# An antibody Fv against a Segatella heavy-metal-associated domain

The target is a heavy-metal-associated domain-containing protein from Segatella, and the sequence here may be just one domain of it. The site combines loops and helices from both ends of the chain, with several lysines alongside a glutamate, a methionine, a proline and cysteines.

Target sequence: MPVNGKCNEMCKPRIEKAAKAVPGVLSATWNLKAQKLTLVYDNTKTDTKKVQKAVAASGHDSGNIKASQATYNKLPGCCKYRK

Starting Fv: VH: EVQLVESGGGLIQPGGSLRLSCVVSGFDIDEYPVSWIRQAPGKGLEWVSVIHPDGDIYYADSVKGRFTISRDSSQNTLYLQMNSLRAEDTAVYYCARPYASLAAWGQGTLVTVSS VL: DIQMTQSPSPLSASVGDRVTITCQASQDIYGYLNWYQQKPGKAPKLLIHDATTLQAGVPSRFSGSGSGTDFTFTISSLQPEDIATYYCQQLYSNPLTFGGGTKVEIK

Backbone model:
């Protein structure tokens, strides 16, 4: 699933932590170059839309699900991915 | 482990040019923001420039238009091209990975700008 | 640009004293602040990142607190090896500005 981020320093850990915090997610790996999050999850407990919402709530846009401007503004400079 | 090693410093006249190099090991220079930071003799630390993984580049106002940060991913090396050098550019120049849990600094290279 | 005001500028203390250094940001930087130790002729060493998180291998006598605009760095019991200059740096917004530094000396 698409997830926007800018570096492995602070974006990758934040994105993965937000995704892993969703009940039913078994693993989450974000790839910087691909701008994509790879999930293993229990589809009886969650779906990709719930994960996208959790990731966006951490400040990282995921496809059509956008972080609020206030949440995005709290990201550090190394994570400011919007152009 | 993570190492950053600067080189290319020296004595130069005002108006001259130098290129600094920073060879990096222990991480891919394309995946983390990397910076130049300087310290004039007996003075505090001054941030100079950063290049981000996506290619976004930022400079301190004091060097903008004169200095250019760049990188070569195949050599895992960061560069700082310094043109139109001034006496106030005299400093030890550090390359660093400044953010968060793996902030690491090189040993520094001295640039002296003097007539 | 975010200005970082660091105080006190020089500081003299005795071994065993509690040392407190402050940084004030000119605008909200949330918690994106590092504290560094620099000894003469050496590169700065990261002690604390994200305002409060101690780097691995850094002695527990060092601590950081604060958020928003007001930040504090503390050495609970000053040791002779803690003689150095200490800097804060904000990492919220470019340029990634430093405080002016605090030179800590033994009386």
């Amino acid at each position: 699933m698409p997830v926007n981020g800018k570096c492995n320093e602070m974006c990758k850990p934040r994105i993965e932590k937000a995704a892993k915090a969703v009940p039913g997610v078994l693993s989450a790996t974000w790839n910087l170059k691909a701008q994509k999050l790879t999930l293993v999850y229990d589809n009886t407990k969650t779906d990709t839309k719930k994960v996208q919402k959790a990731v966006a709530a951490s400040g990282h846009d995921s496809g059509n699900i956008k972080a609020s401007q206030a949440t995005y503004n709290k990201l550090p400079g190394c994570c400011k991915y919007r152009k | 482990e993570v190492q950053l090693v600067e080189s290319g410093g020296g004595l130069i006249q005002p108006g001259g040019s130098l290129r600094l190099s920073c060879v990096v090991s222990g991480f891919d220079i394309d995946e983390y923001p990397v910076s130049w930071i300087r310290q004039a003799p007996g003075k505090g630390l001054e941030w100079v420039s950063v290049i981000h993984p996506d290619g976004d580049i930022y400079y301190a106002d004091s060097v903008k238009g004169r200095f250019t940060i760049s990188r070569d991913s195949s050599q895992n090396t960061l560069y700082l091209q310094m043109n139109s050098l001034r006496a106030e550019d005299t400093a030890v120049y550090y390359c660093a990975r400044p953010y968060a849990s793996l902030a690491a600094w090189g040993q520094g290279t001295l640039v002296t700008v003097s007539s | 640009d975010i200005q970082m005001t660091q105080s006190p500028s020089p500081l003299s203390a005795s071994v065993g004293d509690r040392v407190t250094i402050t940084c004030q940001a000119s605008q909200d930087i949330y918690g994106y602040l590092n504290w560094y130790q620099q000894k003469p002729g050496k590169a700065p060493k990261l002690l604390i990142h994200d305002a409060t998180t101690l780097q691995a291998g850094v002695p527990s006598r060092f601590s950081g607190s604060g958020s928003g605009t007001d930040f504090t760095f503390t050495i609970s019991s000053l040791q002779p090896e803690d003689i150095a200059t200490y800097y804060c740096q904000q990492l919220y917004s470019n340029p990634l500005t430093f405080g002016g530094g605090t030179k800590v000396e033994i009386k």

Residues are numbered sequentially along each chain, not by an antibody scheme. No experiment stands behind the structures or binding outcomes described here; all are computed predictions.

## CDR-H1 and the aromatic contacts

The heavy-chain Pro33Asn variant is predicted to show much stronger binding than the starting design. Proline at this CDR-H1 position rests against target Cys7, whereas asparagine lies against target Glu9 and hydrogen-bonds to it through both backbone and side chain. Proline has no backbone NH, so supplying donors to the carboxylate is a likely source of the gain. Heavy-chain Arg97 gives up its salt bridge to that glutamate, while heavy-chain Asp28 gains one to target Lys33. This becomes the running best.

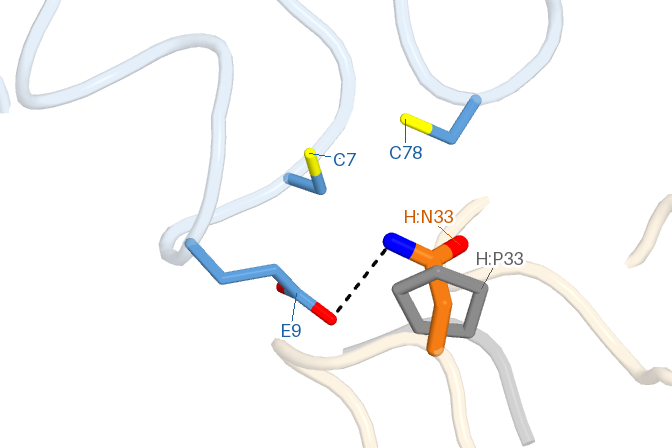
Heavy-chain Pro33Asn, with the old side chain in gray, the new one in orange, and target Cys7, Glu9 and Cys78 in blue. These views use one predicted model apiece and draw its polar contacts as dashes; the text goes by what most predictions agree on, which may be fewer bonds.

Heavy-chain Asp54Ile + Tyr99Asn with light-chain Tyr30Phe + Tyr32Phe is predicted to render the binder far less potent. Heavy-chain Ile54 cannot keep the aspartate's salt bridges to target Lys6 and Lys83, and heavy-chain Asn99 no longer reaches target Cys78. The light-chain rings keep their packing, though Phe32 loses the hydrogen bond to the target Lys74 backbone. Any of these losses could contribute.

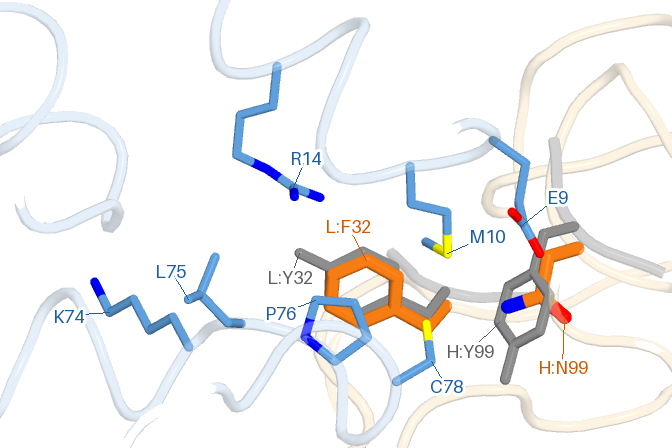
Light-chain Tyr32Phe and heavy-chain Tyr99Asn, with target residues including Glu9, Met10, Lys74, Pro76 and Cys78.

Under heavy-chain Tyr32Leu, the interface is expected to become weaker. The CDR-H1 tyrosine lies against target Asn8 and Glu9, while leucine only grazes the glutamate. A branched aliphatic side chain probably covers this polar loop less well than the flat ring and offers no hydrogen bond in return. Tyrosine stays.

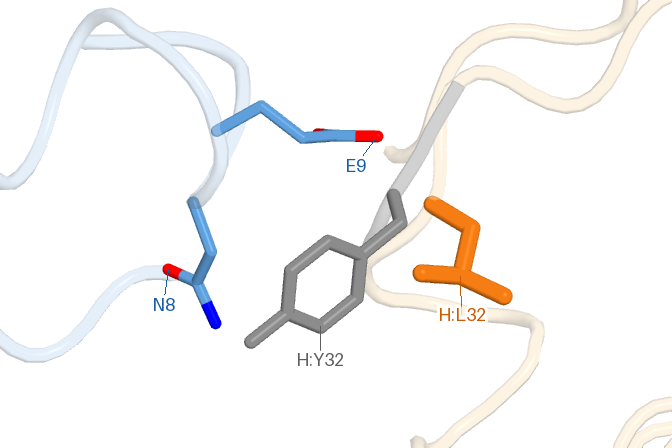
Heavy-chain Tyr32Leu beside target Asn8 and Glu9.

## CDR-H2, the light chain and the target's lysines

Put simply, heavy-chain Asp56Trp is predicted to make this binder stick less tightly. The CDR-H2 aspartate forms a salt bridge with target Lys6, which the indole hardly reaches. Heavy-chain His52 and Pro53 also lose their packing against that lysine. Bulk seems a poor substitute for complementary charge here, and the aspartate is retained.

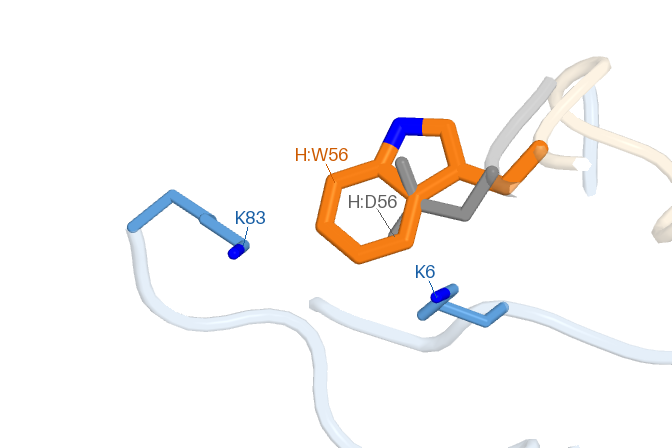
Heavy-chain Asp56Trp with target Lys6 and Lys83.

The variant combining heavy-chain Asp56Tyr + Tyr99Phe with light-chain Tyr32Ala + Tyr92Arg is expected to bind much more weakly than the running best. Heavy-chain Phe99 preserves the tyrosine's contacts, but heavy-chain Tyr56 forfeits the salt bridge to target Lys6. Light-chain Ala32 lets go of target Met10, Pro76 and the Lys74 backbone. Light-chain Arg92 adds hydrogen bonds to the target backbone, yet brings its positive charge close to target Lys80. Lost packing and poorer electrostatics plausibly outweigh the new bonds.

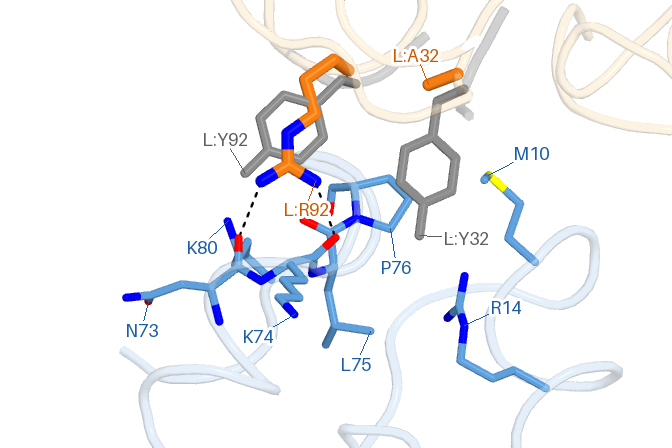
Light-chain Tyr92Arg + Tyr32Ala, with target residues including Met10, Asn73, Lys74, Pro76 and Lys80.

Light-chain Tyr30Phe renders the binder neither more nor less potent in the prediction. Either ring at this CDR-L1 position lies against target Lys74, which suggests that the hydroxyl contributes little. The running best keeps its tyrosine.

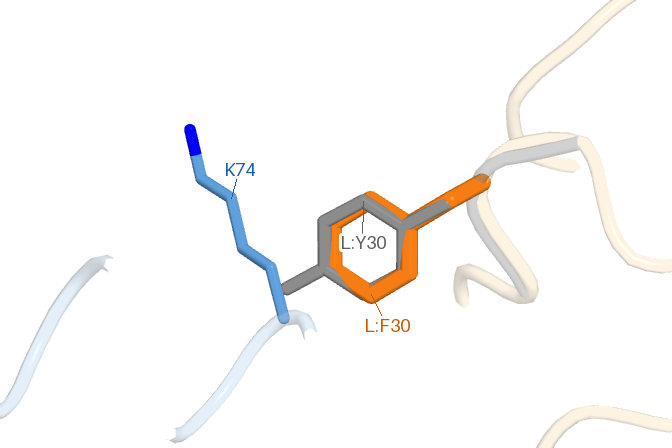
Light-chain Tyr30Phe beside target Lys74.

Under heavy-chain Pro53Ser, the modelled interface becomes weaker. The CDR-H2 proline nestles against target Lys6 and Cys7, and serine trades this for a hydrogen bond to the target Lys6 backbone. Heavy-chain Glu31 also rearranges its bonding to target Asn8, and heavy-chain Asp28 loses its salt bridge. In this background, the new bond apparently does not repay the loss of proline's packing or rigidity, so the variant is set aside.

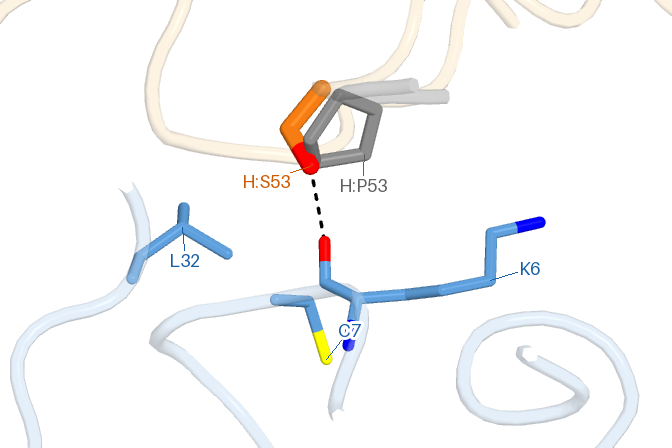
Heavy-chain Pro53Ser with target Lys6, Cys7 and Leu32.

## Around target Asn8, Glu9 and Met10

Heavy-chain Arg97Pro is expected to make the binder stick less tightly. In the running best this CDR-H3 arginine only brushes target Glu9, as does the proline, so direct contacts do not explain the result. Heavy-chain Leu102 does lose its packing against that glutamate, perhaps because proline alters the loop's shape. Arginine stays.

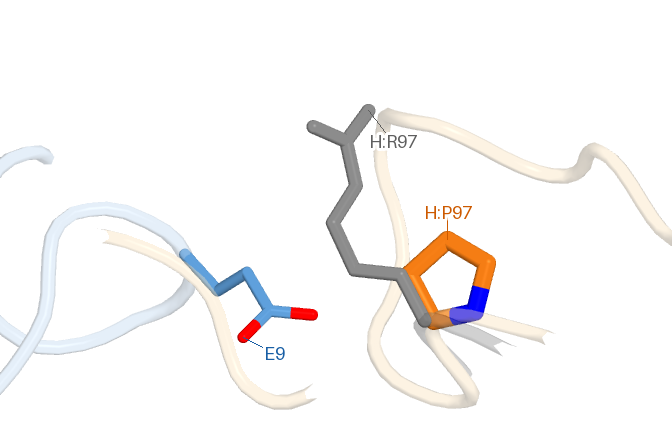
Heavy-chain Arg97Pro near target Glu9.

The variant with heavy-chain Glu31Gln + Leu102Ala and light-chain Tyr30Asp + Tyr32His is predicted to show far weaker binding than the running best. Heavy-chain Gln31 keeps the hydrogen bonds to target Asn8, and light-chain His32 keeps the one to the target Lys74 backbone. What thins out is mostly packing. Heavy-chain Ala102 scarcely reaches target Glu9, light-chain Asp30 merely skims target Lys74, and light-chain His32 loses target Met10. Preserving hydrogen bonds seems insufficient when several side chains shrink together.

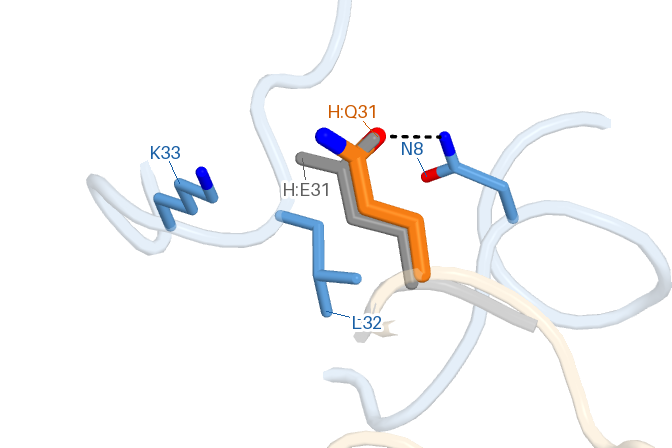
Heavy-chain Glu31Gln with target Asn8, Leu32 and Lys33.

Heavy-chain Asn33Trp is computed to render the binder much less potent. Tryptophan keeps the backbone hydrogen bond to target Glu9, makes new contact with target Lys6 and Cys78, and bonds to the latter's backbone. It gives up asparagine's side-chain bond and packing with the glutamate, however, and neighboring CDR-H1 contacts shift. The position appears to suit a compact polar group directed at target Glu9, and asparagine is retained.

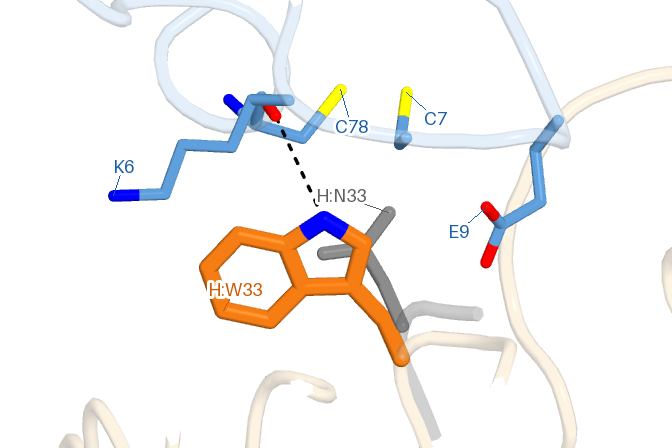
Heavy-chain Asn33Trp with target Lys6, Cys7, Glu9 and Cys78.

## The light chain along target Asn73 to Gly77

Under heavy-chain Pro53Ser with light-chain Gly31Lys + Tyr92Phe + Pro95Tyr, the interface is predicted to become stronger. In CDR-L3, light-chain Phe92 loses the hydrogen bond to the target Asn73 backbone but adds packing against target Lys74. It still lies against target Leu75 and Pro76 and keeps the backbone bond to target Gly77. Heavy-chain Ser53 again bonds to the target Lys6 backbone, while light-chain positions 31 and 95 make no persistent target contact before or after.

Elsewhere, heavy-chain His52 gains a hydrogen bond to target Lys6, light-chain Asn94 meets target Gly77, and heavy-chain Asp30 replaces Asp28 as the partner of target Lys33. Light-chain Tyr32 loses its bond to the target Lys74 backbone. Since the serine alone is unfavorable, the light-chain mutations probably offset it or change its effect, though none can be singled out. All four mutations enter the new running best.

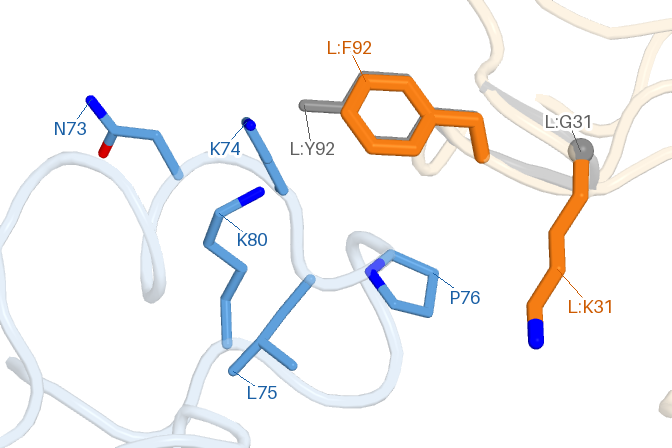
Light-chain Tyr92Phe + Gly31Lys with target Asn73, Lys74, Leu75, Pro76 and Lys80.

Put simply, heavy-chain Leu102Asn with light-chain Tyr30Leu + Tyr32Ser + Phe92Tyr is expected to make this binder stick far less tightly. Heavy-chain Asn102 loses target Glu9. On the light chain, Leu30 only grazes target Lys74, and Ser32 loses target Met10 and most of its contact with target Pro76. The restored light-chain Tyr92 keeps target Pro76 and Gly77 but not Lys74 or Leu75. This broad loss of packing is the likely cause, and none of the mutations is kept.

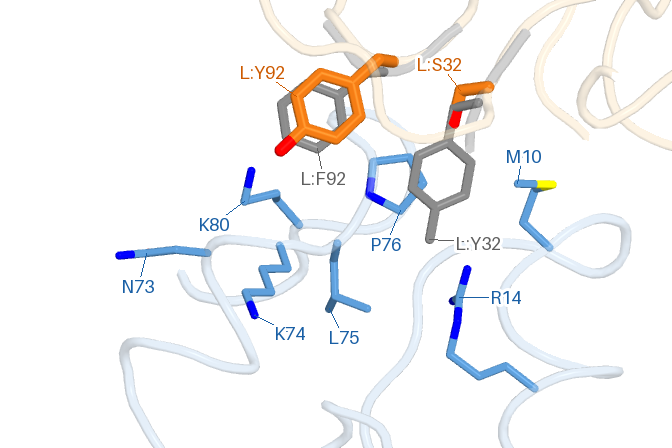
Light-chain Phe92Tyr + Tyr32Ser, with target residues including Met10, Lys74, Leu75 and Pro76.

## The heavy-chain loops and their light-chain neighbors

The variant with heavy-chain Ser53Tyr + Tyr99Phe + Leu102Tyr and light-chain Tyr30Asp is predicted to show weaker binding than the running best. Both CDR-H3 replacements preserve their predecessors' contacts. Heavy-chain Tyr53, though, exchanges the bond to the target Lys6 backbone for contact with target Leu32, and heavy-chain Asp30 loses its salt bridge. Light-chain Asp30 again fails to pair with target Lys74, a reminder that an acid near a lysine need not form a salt bridge. The individual costs cannot be separated.

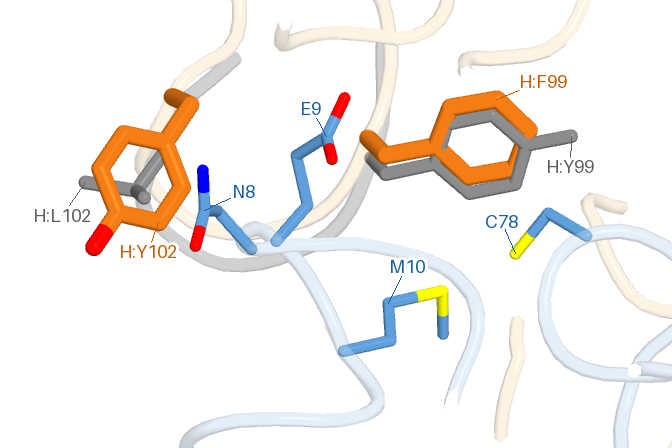
Heavy-chain Tyr99Phe + Leu102Tyr with target Asn8, Glu9, Met10 and Cys78.

Heavy-chain Tyr32Ser + Arg97Gln with light-chain Tyr30Phe + Tyr32Trp leaves the binder's predicted potency about the same. Heavy-chain Ser32 replaces ring packing with a hydrogen bond to target Glu9, and heavy-chain Gln97 settles against that glutamate as heavy-chain Asn33 and Leu102 lose their packing there. Light-chain Phe30 stays on target Lys74, while light-chain Trp32 covers target Met10 and Pro76 and bonds to the target Lys74 backbone. Gains and losses may cancel, and the running best is unchanged.

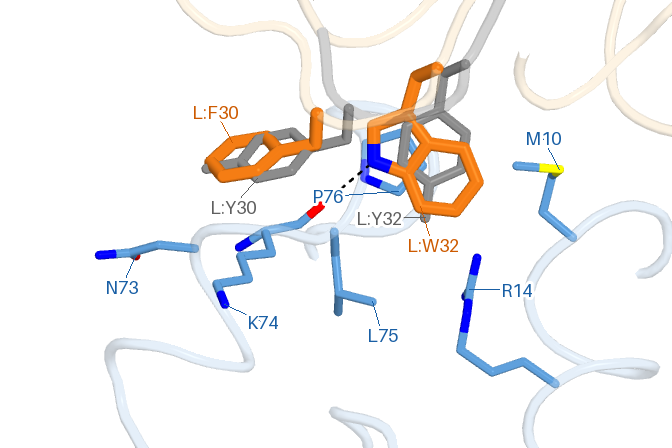
Light-chain Tyr32Trp + Tyr30Phe, with target residues including Met10, Lys74 and Pro76.

Under heavy-chain Ile29Val, the modelled interface becomes neither stronger nor weaker. Neither side chain at this CDR-H1 position makes lasting contact with the target. Nearby, heavy-chain Glu31 loses its hydrogen bonds to target Asn8 and its contact with target Leu32, so those interactions may matter less than their appearance suggests. Isoleucine stays.

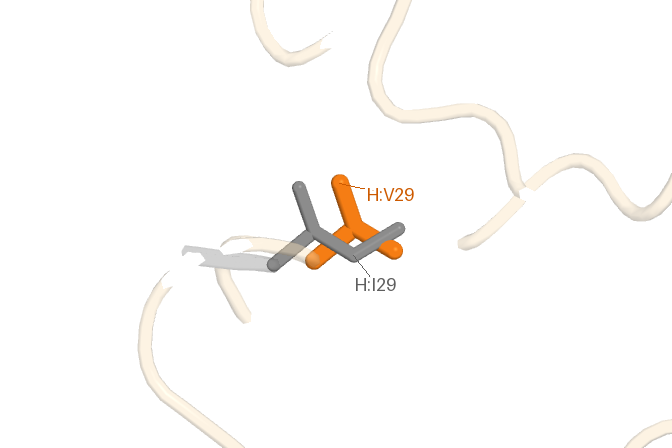
Heavy-chain Ile29Val, with no target residue close enough to be drawn.

Heavy-chain Asn33Tyr + Asp54Tyr with light-chain Asp50Trp + Phe92Gln is predicted to make the binder stick far less tightly. Heavy-chain Tyr33 leaves target Glu9 for target Lys6, Cys7 and Cys78, recalling tryptophan at this position. Heavy-chain Tyr54 loses the salt bridge to target Lys6 and touches target Gln35 instead. Light-chain Gln92 retains only its backbone bond to target Gly77. A new contact between light-chain Trp50 and target Met10 apparently cannot cover these combined losses, and the variant is dropped.

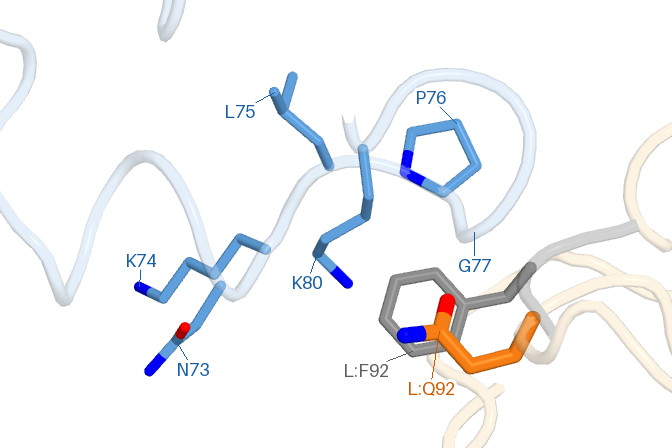
Light-chain Phe92Gln with target Asn73 through Gly77 and Lys80.

## The whole interface

The best design overall carries heavy-chain Pro33Asn + Pro53Ser and light-chain Gly31Lys + Tyr92Phe + Pro95Tyr. It is predicted to bind far better than the starting Fv, and its interface is modelled with confidence.

Final Fv: VH: EVQLVESGGGLIQPGGSLRLSCVVSGFDIDEYNVSWIRQAPGKGLEWVSVIHSDGDIYYADSVKGRFTISRDSSQNTLYLQMNSLRAEDTAVYYCARPYASLAAWGQGTLVTVSS VL: DIQMTQSPSPLSASVGDRVTITCQASQDIYKYLNWYQQKPGKAPKLLIHDATTLQAGVPSRFSGSGSGTDFTFTISSLQPEDIATYYCQQLFSNYLTFGGGTKVEIK

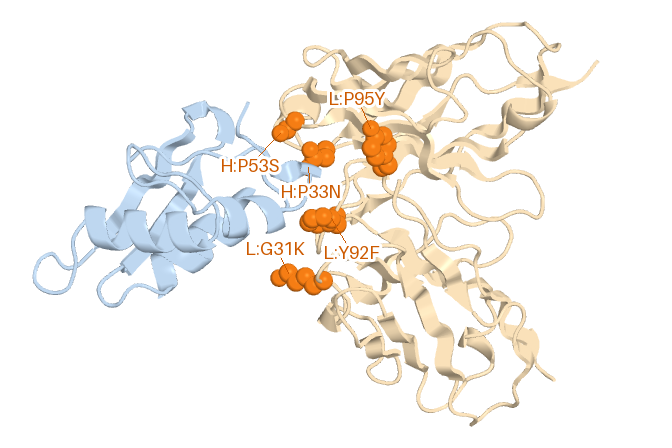
The final complex, with the target in pale blue, the binder in pale orange, and the side chains that differ from the start as orange spheres.

The predictions most clearly favor a compact hydrogen-bond donor facing target Glu9, namely asparagine at heavy-chain position 33. They also favor acids in CDR-H2, with heavy-chain Asp54 and Asp56 pairing with target Lys6 and the latter also reaching target Lys83. Of these, only Asp56 is tested alone.

Around those polar contacts, the favored side chains are mostly aromatic. On the heavy chain, Tyr32 covers target Asn8 and Glu9, Tyr99 spans target Glu9, Met10 and Cys78, and Leu102 adds aliphatic packing against the glutamate. On the light chain, the models favor tyrosine or phenylalanine at position 30 against target Lys74, tyrosine or perhaps tryptophan at 32 over target Met10 and Pro76, and phenylalanine at 92 along target Lys74 to Pro76. Much of this rests on combined mutations, and heavy-chain Ser53 is supported only alongside its light-chain companions.

The predictions argue against bulky rings at heavy-chain position 33, hydrophobic replacements for the CDR-H2 aspartates, leucine at heavy-chain 32, proline at heavy-chain 97, and small side chains in place of the light-chain aromatics.